Reshaping a nanobody against an ester cyclase

The target is an ester cyclase from Actinomycetota, possibly a single domain of it: MSDYKALVQEMFRAIAAGGDVDAAVDRYLAEDFVEHEEIPGMDNTRDTPRQLFTMMQTAISDFHVDVHDLIQEGDKVVARVSFVGTHTDEFMGIPARGNPVSINAIDVLQFRGDQCVAHWGVMDMADALAQMGAGPPA

The starting nanobody, numbered sequentially along its chain, is: QVQLQESGGGLVQAGGSLRLSCVASGRIFEDHADVWFRQAPGKERKFVAAIQGKMQFSAESVKGRFTISRDNAKNTVHLQMNSLKPEDTAVYYCHSYDKEEKKEYWGKGTQVTVSS

Structure prediction before any mutation:
Amino acid sequence: MSDYKALVQEMFRAIAAGGDVDAAVDRYLAEDFVEHEEIPGMDNTRDTPRQLFTMMQTAISDFHVDVHDLIQEGDKVVARVSFVGTHTDEFMGIPARGNPVSINAIDVLQFRGDQCVAHWGVMDMADALAQMGAGPPA
Amino acid sequence: QVQLQESGGGLVQAGGSLRLSCVASGRIFEDHADVWFRQAPGKERKFVAAIQGKMQFSAESVKGRFTISRDNAKNTVHLQMNSLKPEDTAVYYCHSYDKEEKKEYWGKGTQVTVSS
């Protein structure tokens, strides 16, 4: 039985601060990857996670993923995580105020061999933006 | 020296709709982000919705009711507000950020008043 849980942890470590998001996307997401999370204005390809994680890694110092639960059934892993760090550069037009950031998410990842071919999930980005935008700019 | 001007506010009954517009003048570089904030009387200014490129997000309190969009040809960002509630009463501000100058630009705001 393939250990897709370990693969998910490798993927999350690869996008952390200091990592190469483009290389991680190319390594871990298949060319025919389908993004099923509906984010208004974004497409359903691996370019969506590429753009989101590049933006987060740029705007959030010490960016990393706290993994709370990993559950594997067949070729799918369910991950309950938080994307964590310090907001130190502009994100979605909101300048940094040095606040801690924690973005909760639940991800369902489907694998074929050592690559992810599909993702369903939710990410609480709107709450993160609401907190980032609160109070006066630095 | 970007200047932002909001329009489209007004008085509307609960359940109604309004469409806010924010026109930018001056030098705007491509792929900038635009944000709508609002400030109710006596309260802090709060995030409403943001758009950058194709990506958009809205505050939980307005999700499903408000939609942000941008018309790059007219340098205009819109906020379509549907199913309005008295709690949406506020001055609405548009905001843009210049990544190269690291500078924020704010409009003067437009009043939205939702009566029950």

All structures and outcomes here come from computer prediction, not from experiments.

Q: What do K54Q, F57L and Y97L do to the starting nanobody? In CDR2, K54 touches target G41, and F57 meets target I39, M92, M125 and L129. In CDR3, Y97 rests on target E90.

A: The result is a large predicted loss, with no reliable binding pose. Shrinking two aromatic side chains may remove useful packing, but the three replacements cannot be judged separately.

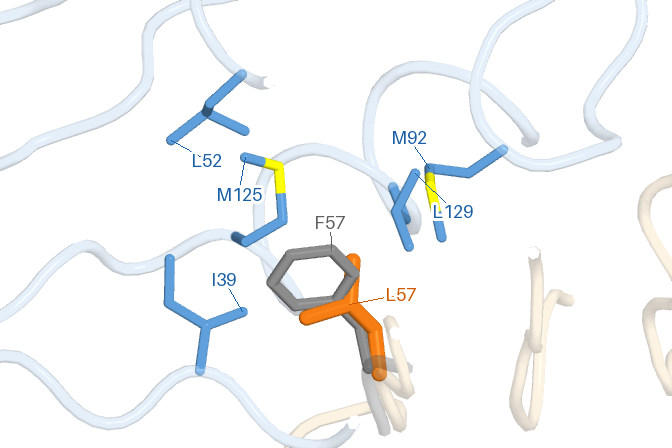
F57L near target I39, M92, M125 and L129, with old side chains gray, new ones orange and target residues blue. In every panel, a dashed line is a polar contact in that particular model; the description keeps to bonds found in a majority of the models.

Q: How does the starting design take Q52R, F57W and E104L? Q52 in CDR2 touches target M92, F57 occupies its hydrophobic patch, and E104 in CDR3 lies against target P95.

A: This mutant ranks far lower and has no dependable placement. Tryptophan could be too bulky for the patch.

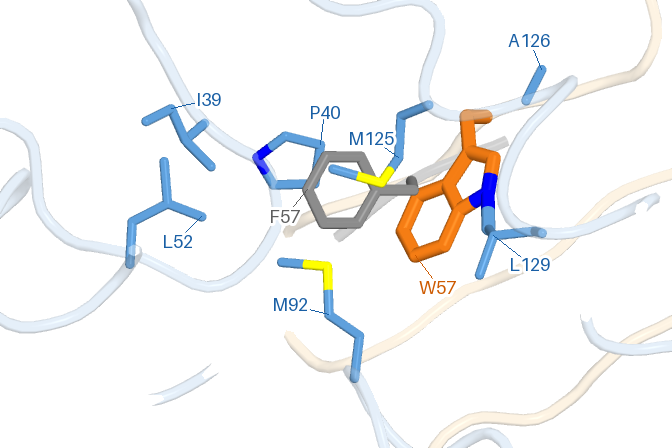
F57W beside target I39, M92, M125 and L129.

Q: What about K54R, F57L and Y97Q, where the old residues meet target G41, the hydrophobic patch and target E90, respectively?

A: Binding is predicted to be much weaker, and the pose is uncertain. Arginine preserves the charge at 54, but both aromatic rings are gone again, which may matter more.

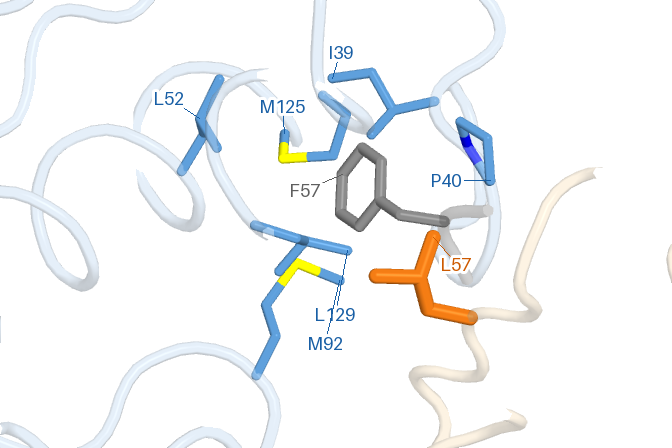
F57L among target I39, P40, M92 and L129.

Q: Suppose the replacements are Q52R, M55L, Y97I and K102R? Binder M55, in CDR2, nestles among target M42, Q51, L52, M55 and M92. Q52 touches target M92, Y97 touches target E90, and K102 in CDR3 has no consistent partner.

A: The mutant falls far below the starting design, without a convincing pose. Branched leucine may fit poorly where flexible methionine reaches several neighbors.

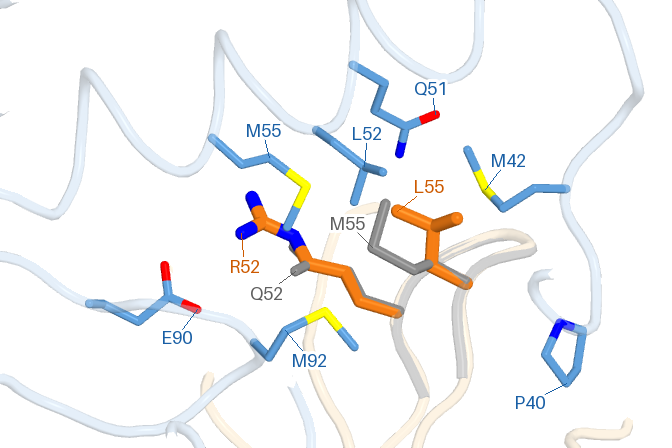
M55L and Q52R near target M42, Q51, E90 and M92.

Q: What happens with A33L, A50P, F57W and A59F? A33 in CDR1 and A50 in CDR2 both touch target M92, as does F57. A59 in CDR2 makes no lasting contact.

A: A steep predicted loss follows, and the complex is poorly defined. Three side chains grow around the same target methionine, so crowding is plausible, and proline could also distort the backbone.

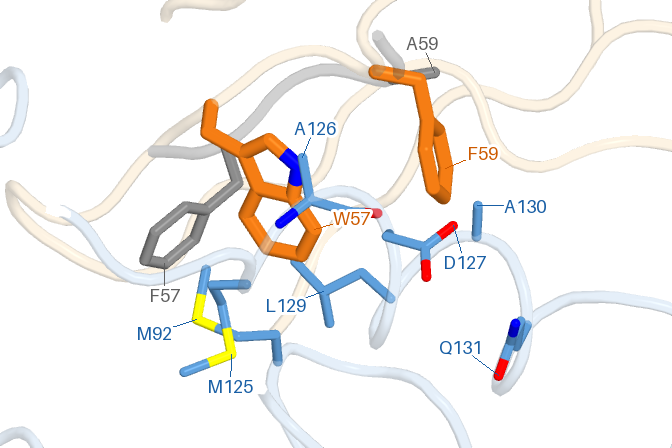
F57W and A59F near target M92, M125, A126 and L129.

Q: How do Q52R and Q56M fare together? These CDR2 glutamines touch target M92 and P40, respectively.

A: The pair is predicted to bind more tightly and becomes the current lead. R52 still touches target M92, while M56 lies against target P40 and adds a backbone-to-backbone hydrogen bond with it. Methionine's nonpolar chain may suit the proline ring and help settle the loop. Q52R also appeared in two weaker mutants, so it is tolerated here but not sufficient everywhere.

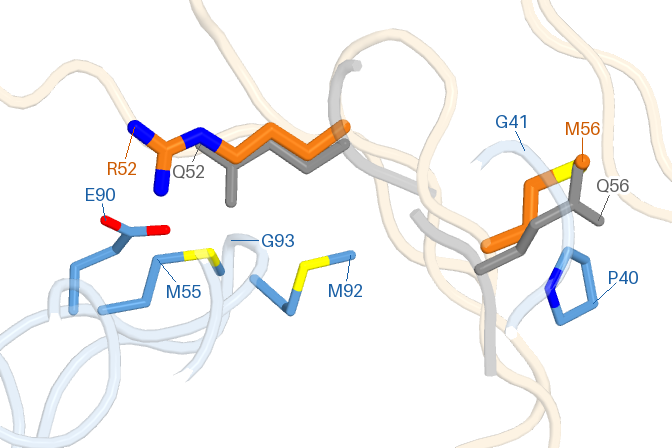
Q52R and Q56M with target P40, E90 and M92.

Q: What do K54L, M55F and K99H do to the current lead? K54 touches target G41, binder M55 meets target M42, M55 and M92, and K99 in CDR3 forms a salt bridge with target E90.

A: They rank much lower, with no trustworthy pose. Mostly neutral histidine would struggle to keep the salt bridge, and a rigid ring may not suit the methionine cluster.

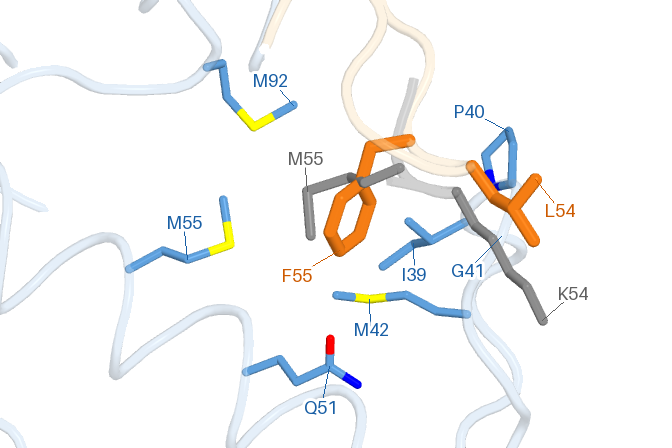
M55F and K54L near target G41, M42, M55 and M92.

Q: And A33G, M55L, F57Y and Y97K? The first three positions all contact target M92, while Y97 now spans target E90 and P95.

A: Predicted binding weakens sharply, and no clear pose emerges. Lysine could in principle pair with target E90, but any such benefit seems outweighed by disturbed packing.

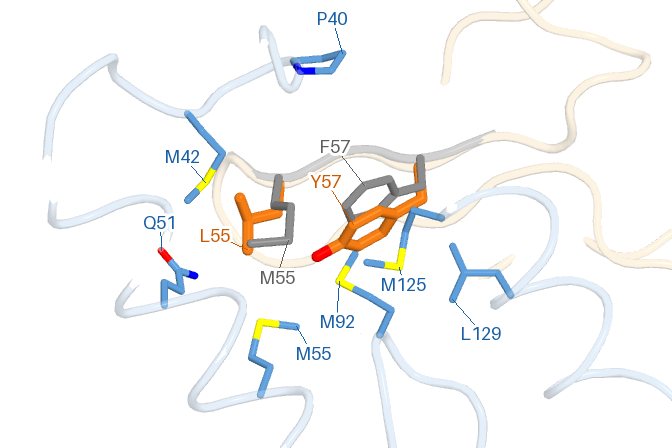
F57Y and M55L beside target M42, M92, M125 and L129.

Q: What comes of A33I, F57Y and A59I? A33 touches target M92, F57 sits in the hydrophobic patch, and A59 only grazes target A126.

A: This is a heavy predicted loss with an unresolved pose. The isoleucines may lack room, and tyrosine brings a polar hydroxyl into greasy surroundings.

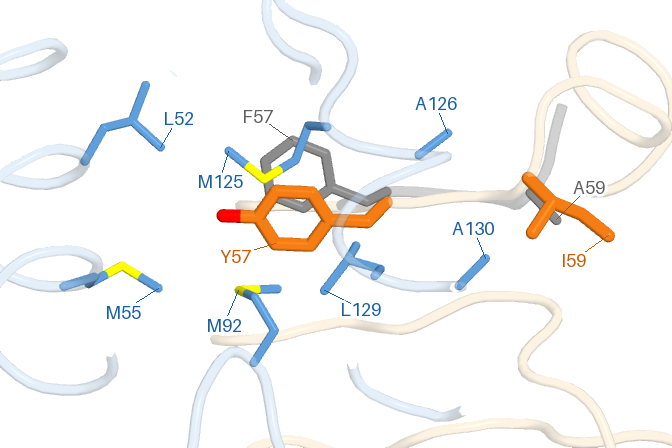
F57Y and A59I near target M92, M125, A126 and L129.

Q: How does the current lead respond to V35E, F57Y and K99R? V35 in CDR1 rests on target G93, F57 on the hydrophobic patch, and K99 pairs with target E90.

A: It drops far down the ranking and loses its well-defined pose. Arginine keeps the positive charge, so likelier causes are a glutamate pressed against target G93 or the tyrosine hydroxyl.

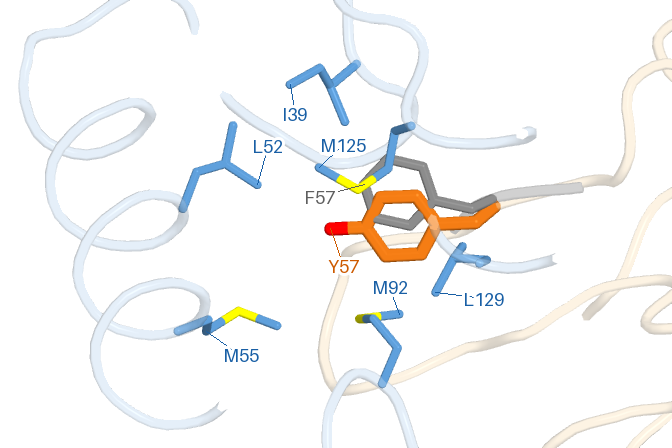
F57Y among target I39, M92, M125 and L129.

Q: What about D34M, F57M, S58Y and K103I? F57 contacts target I39, M92, M125 and L129, and its neighbor S58 skims target A126. D34 in CDR1 and K103 in CDR3 have no regular target partners.

A: The mutant earns a predicted gain and takes over as the current lead. M57 trades target I39 for F91 and keeps the other contacts. Y58 settles against target P40, K99 gains a salt bridge with target D89, and M34 and I103 stay clear of the target. Flexible methionine may mold to the patch while tyrosine covers the proline, though no replacement is isolated.

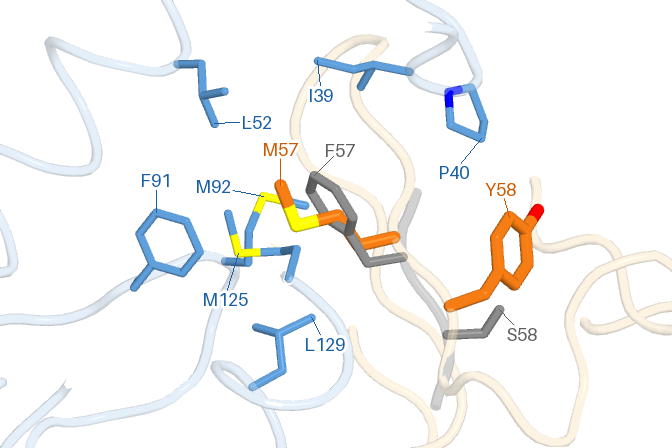
F57M and S58Y with target P40, F91, M92, M125 and L129.

Q: What is the effect of A33I and Y97Q, where alanine touches target M92 and tyrosine covers target E90 and P95?

A: The pair is predicted to bind far more weakly, with no firm pose. Position 33 may be too cramped for isoleucine, or glutamine may be a poor substitute for a broad ring.

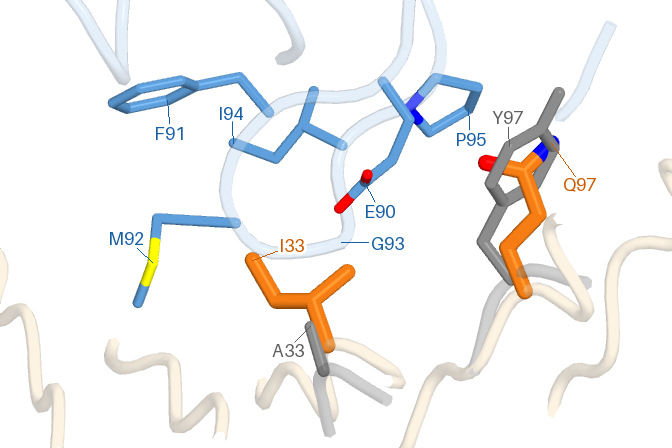
Y97Q and A33I near target E90, M92 and P95.

Q: How do A50V and A59L turn out? A50 lies against target M92, and A59 just brushes target A126.

A: This mutant ranks lower, though it keeps a pose. Both new residues retain the old contacts, but M57 loses target F91 and Y58 loses target P40. The added bulk probably nudges CDR2 out of position.

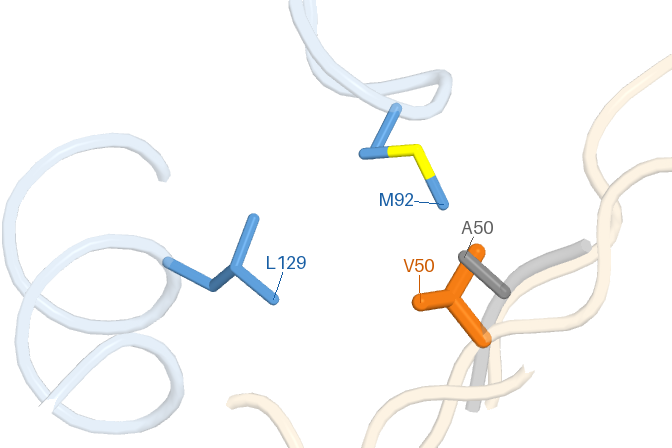
A50V beside target M92 and L129.

Q: What follows from R52A, K54P, M57F and Y97H? R52 now has a salt bridge with target E90 and touches target M92, while K54 grazes target P40, G41 and M42. M57 fills the hydrophobic patch, and Y97 covers target E90 and P95.

A: The predicted loss is large and the pose unreliable. Alanine cannot make the salt bridge, and proline may bend CDR2. Phenylalanine served at 57 in earlier leads, making it a less obvious culprit.

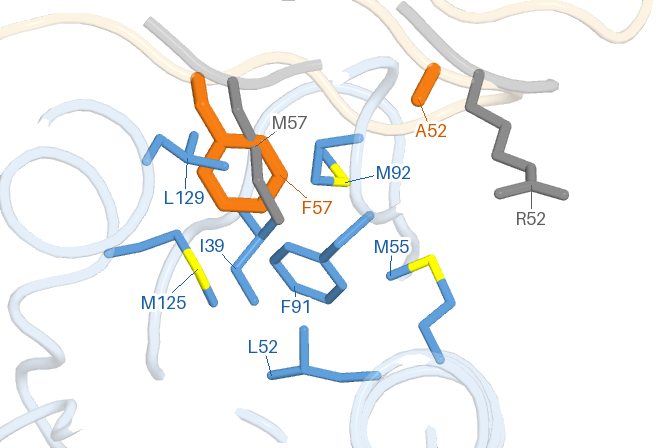
M57F and R52A near target F91, M92, M125 and L129.

Q: What do I28N, F29V and H32Y do? None of these CDR1 positions holds a steady contact with the target.

A: The mutant ranks higher and is the new current lead. The new residues make no steady target contacts either, so contacts do not explain the gain. An effect on loop shape is possible.

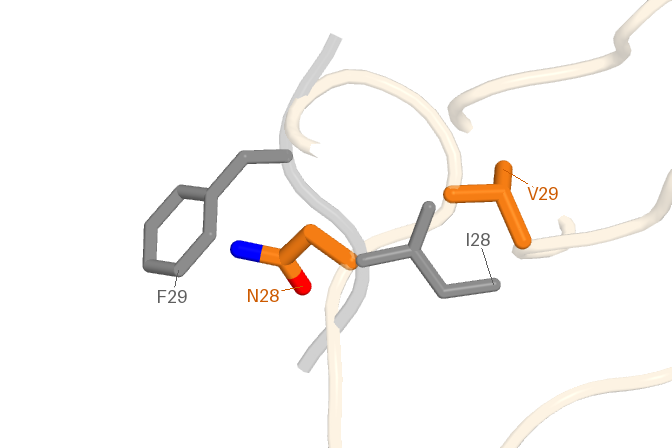
I28N and F29V, with no target residue close enough to be drawn.

Q: How about K54N, M55Y, H95L and E104L? K54 grazes the target's P40 loop, and binder M55 meets target M42, L52, M55 and M92. In CDR3, H95 brushes target G93 and P95, and E104 touches target P95.

A: Much weaker binding is predicted, without a credible pose. As with leucine and phenylalanine, tyrosine at 55 may lack the adaptability of methionine.

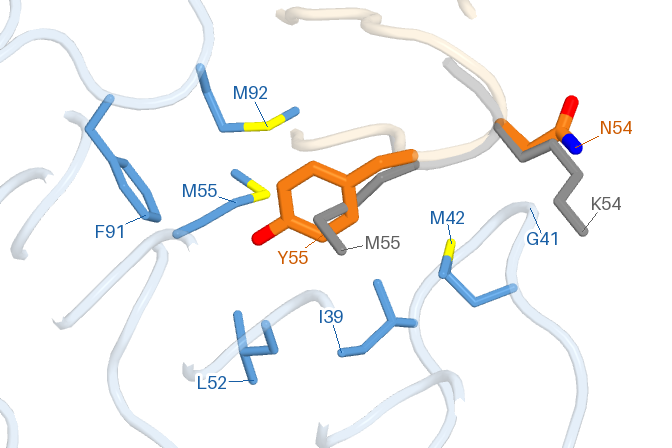
M55Y and K54N near target G41, M42, L52 and M92.

The best design carries I28N, F29V, H32Y, D34M, Q52R, Q56M, F57M, S58Y and K103I. It ranks far above the start and has a confidently predicted interface: QVQLQESGGGLVQAGGSLRLSCVASGRNVEDYAMVWFRQAPGKERKFVAAIRGKMMMYAESVKGRFTISRDNAKNTVHLQMNSLKPEDTAVYYCHSYDKEEKIEYWGKGTQVTVSS

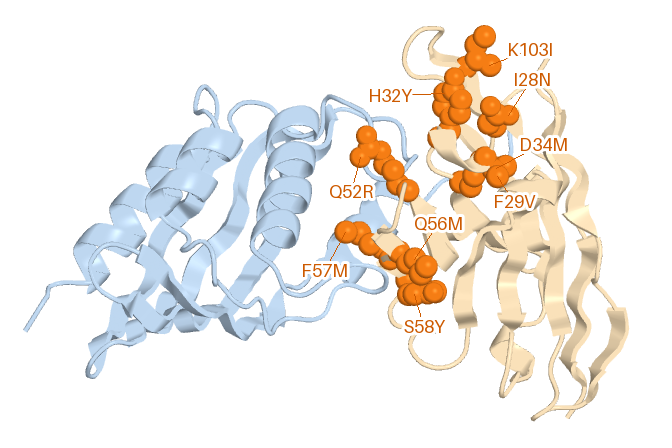
The final complex, with the target pale blue, the binder pale orange and changed side chains as orange spheres.

The predictions favor a binder that surrounds target M92, using small alanines at 33 and 50, arginine at 52 and flexible methionines at 55 and 57. Binder M55 also reaches target M42, L52 and M55, while M57 reaches target F91, M125 and L129. Binder M56 and Y58 cover target P40, with M56 adding a backbone hydrogen bond.

Around this core, the favored design keeps V35 against target G93, framework F37 against target G133, and framework F47 against target I94 and L129. In CDR3, aromatic Y97 covers target E90 and P95, E104 also touches that proline, and positively charged K99 pairs with target D89.

The predictions discourage extra bulk at binder positions 33, 50 and 59, leucine, tryptophan or tyrosine at 57, a negative charge at 35, and replacing K54, M55 or Y97. All of these were tried in combinations, so each warning is an inference about a residue's part in a shared result.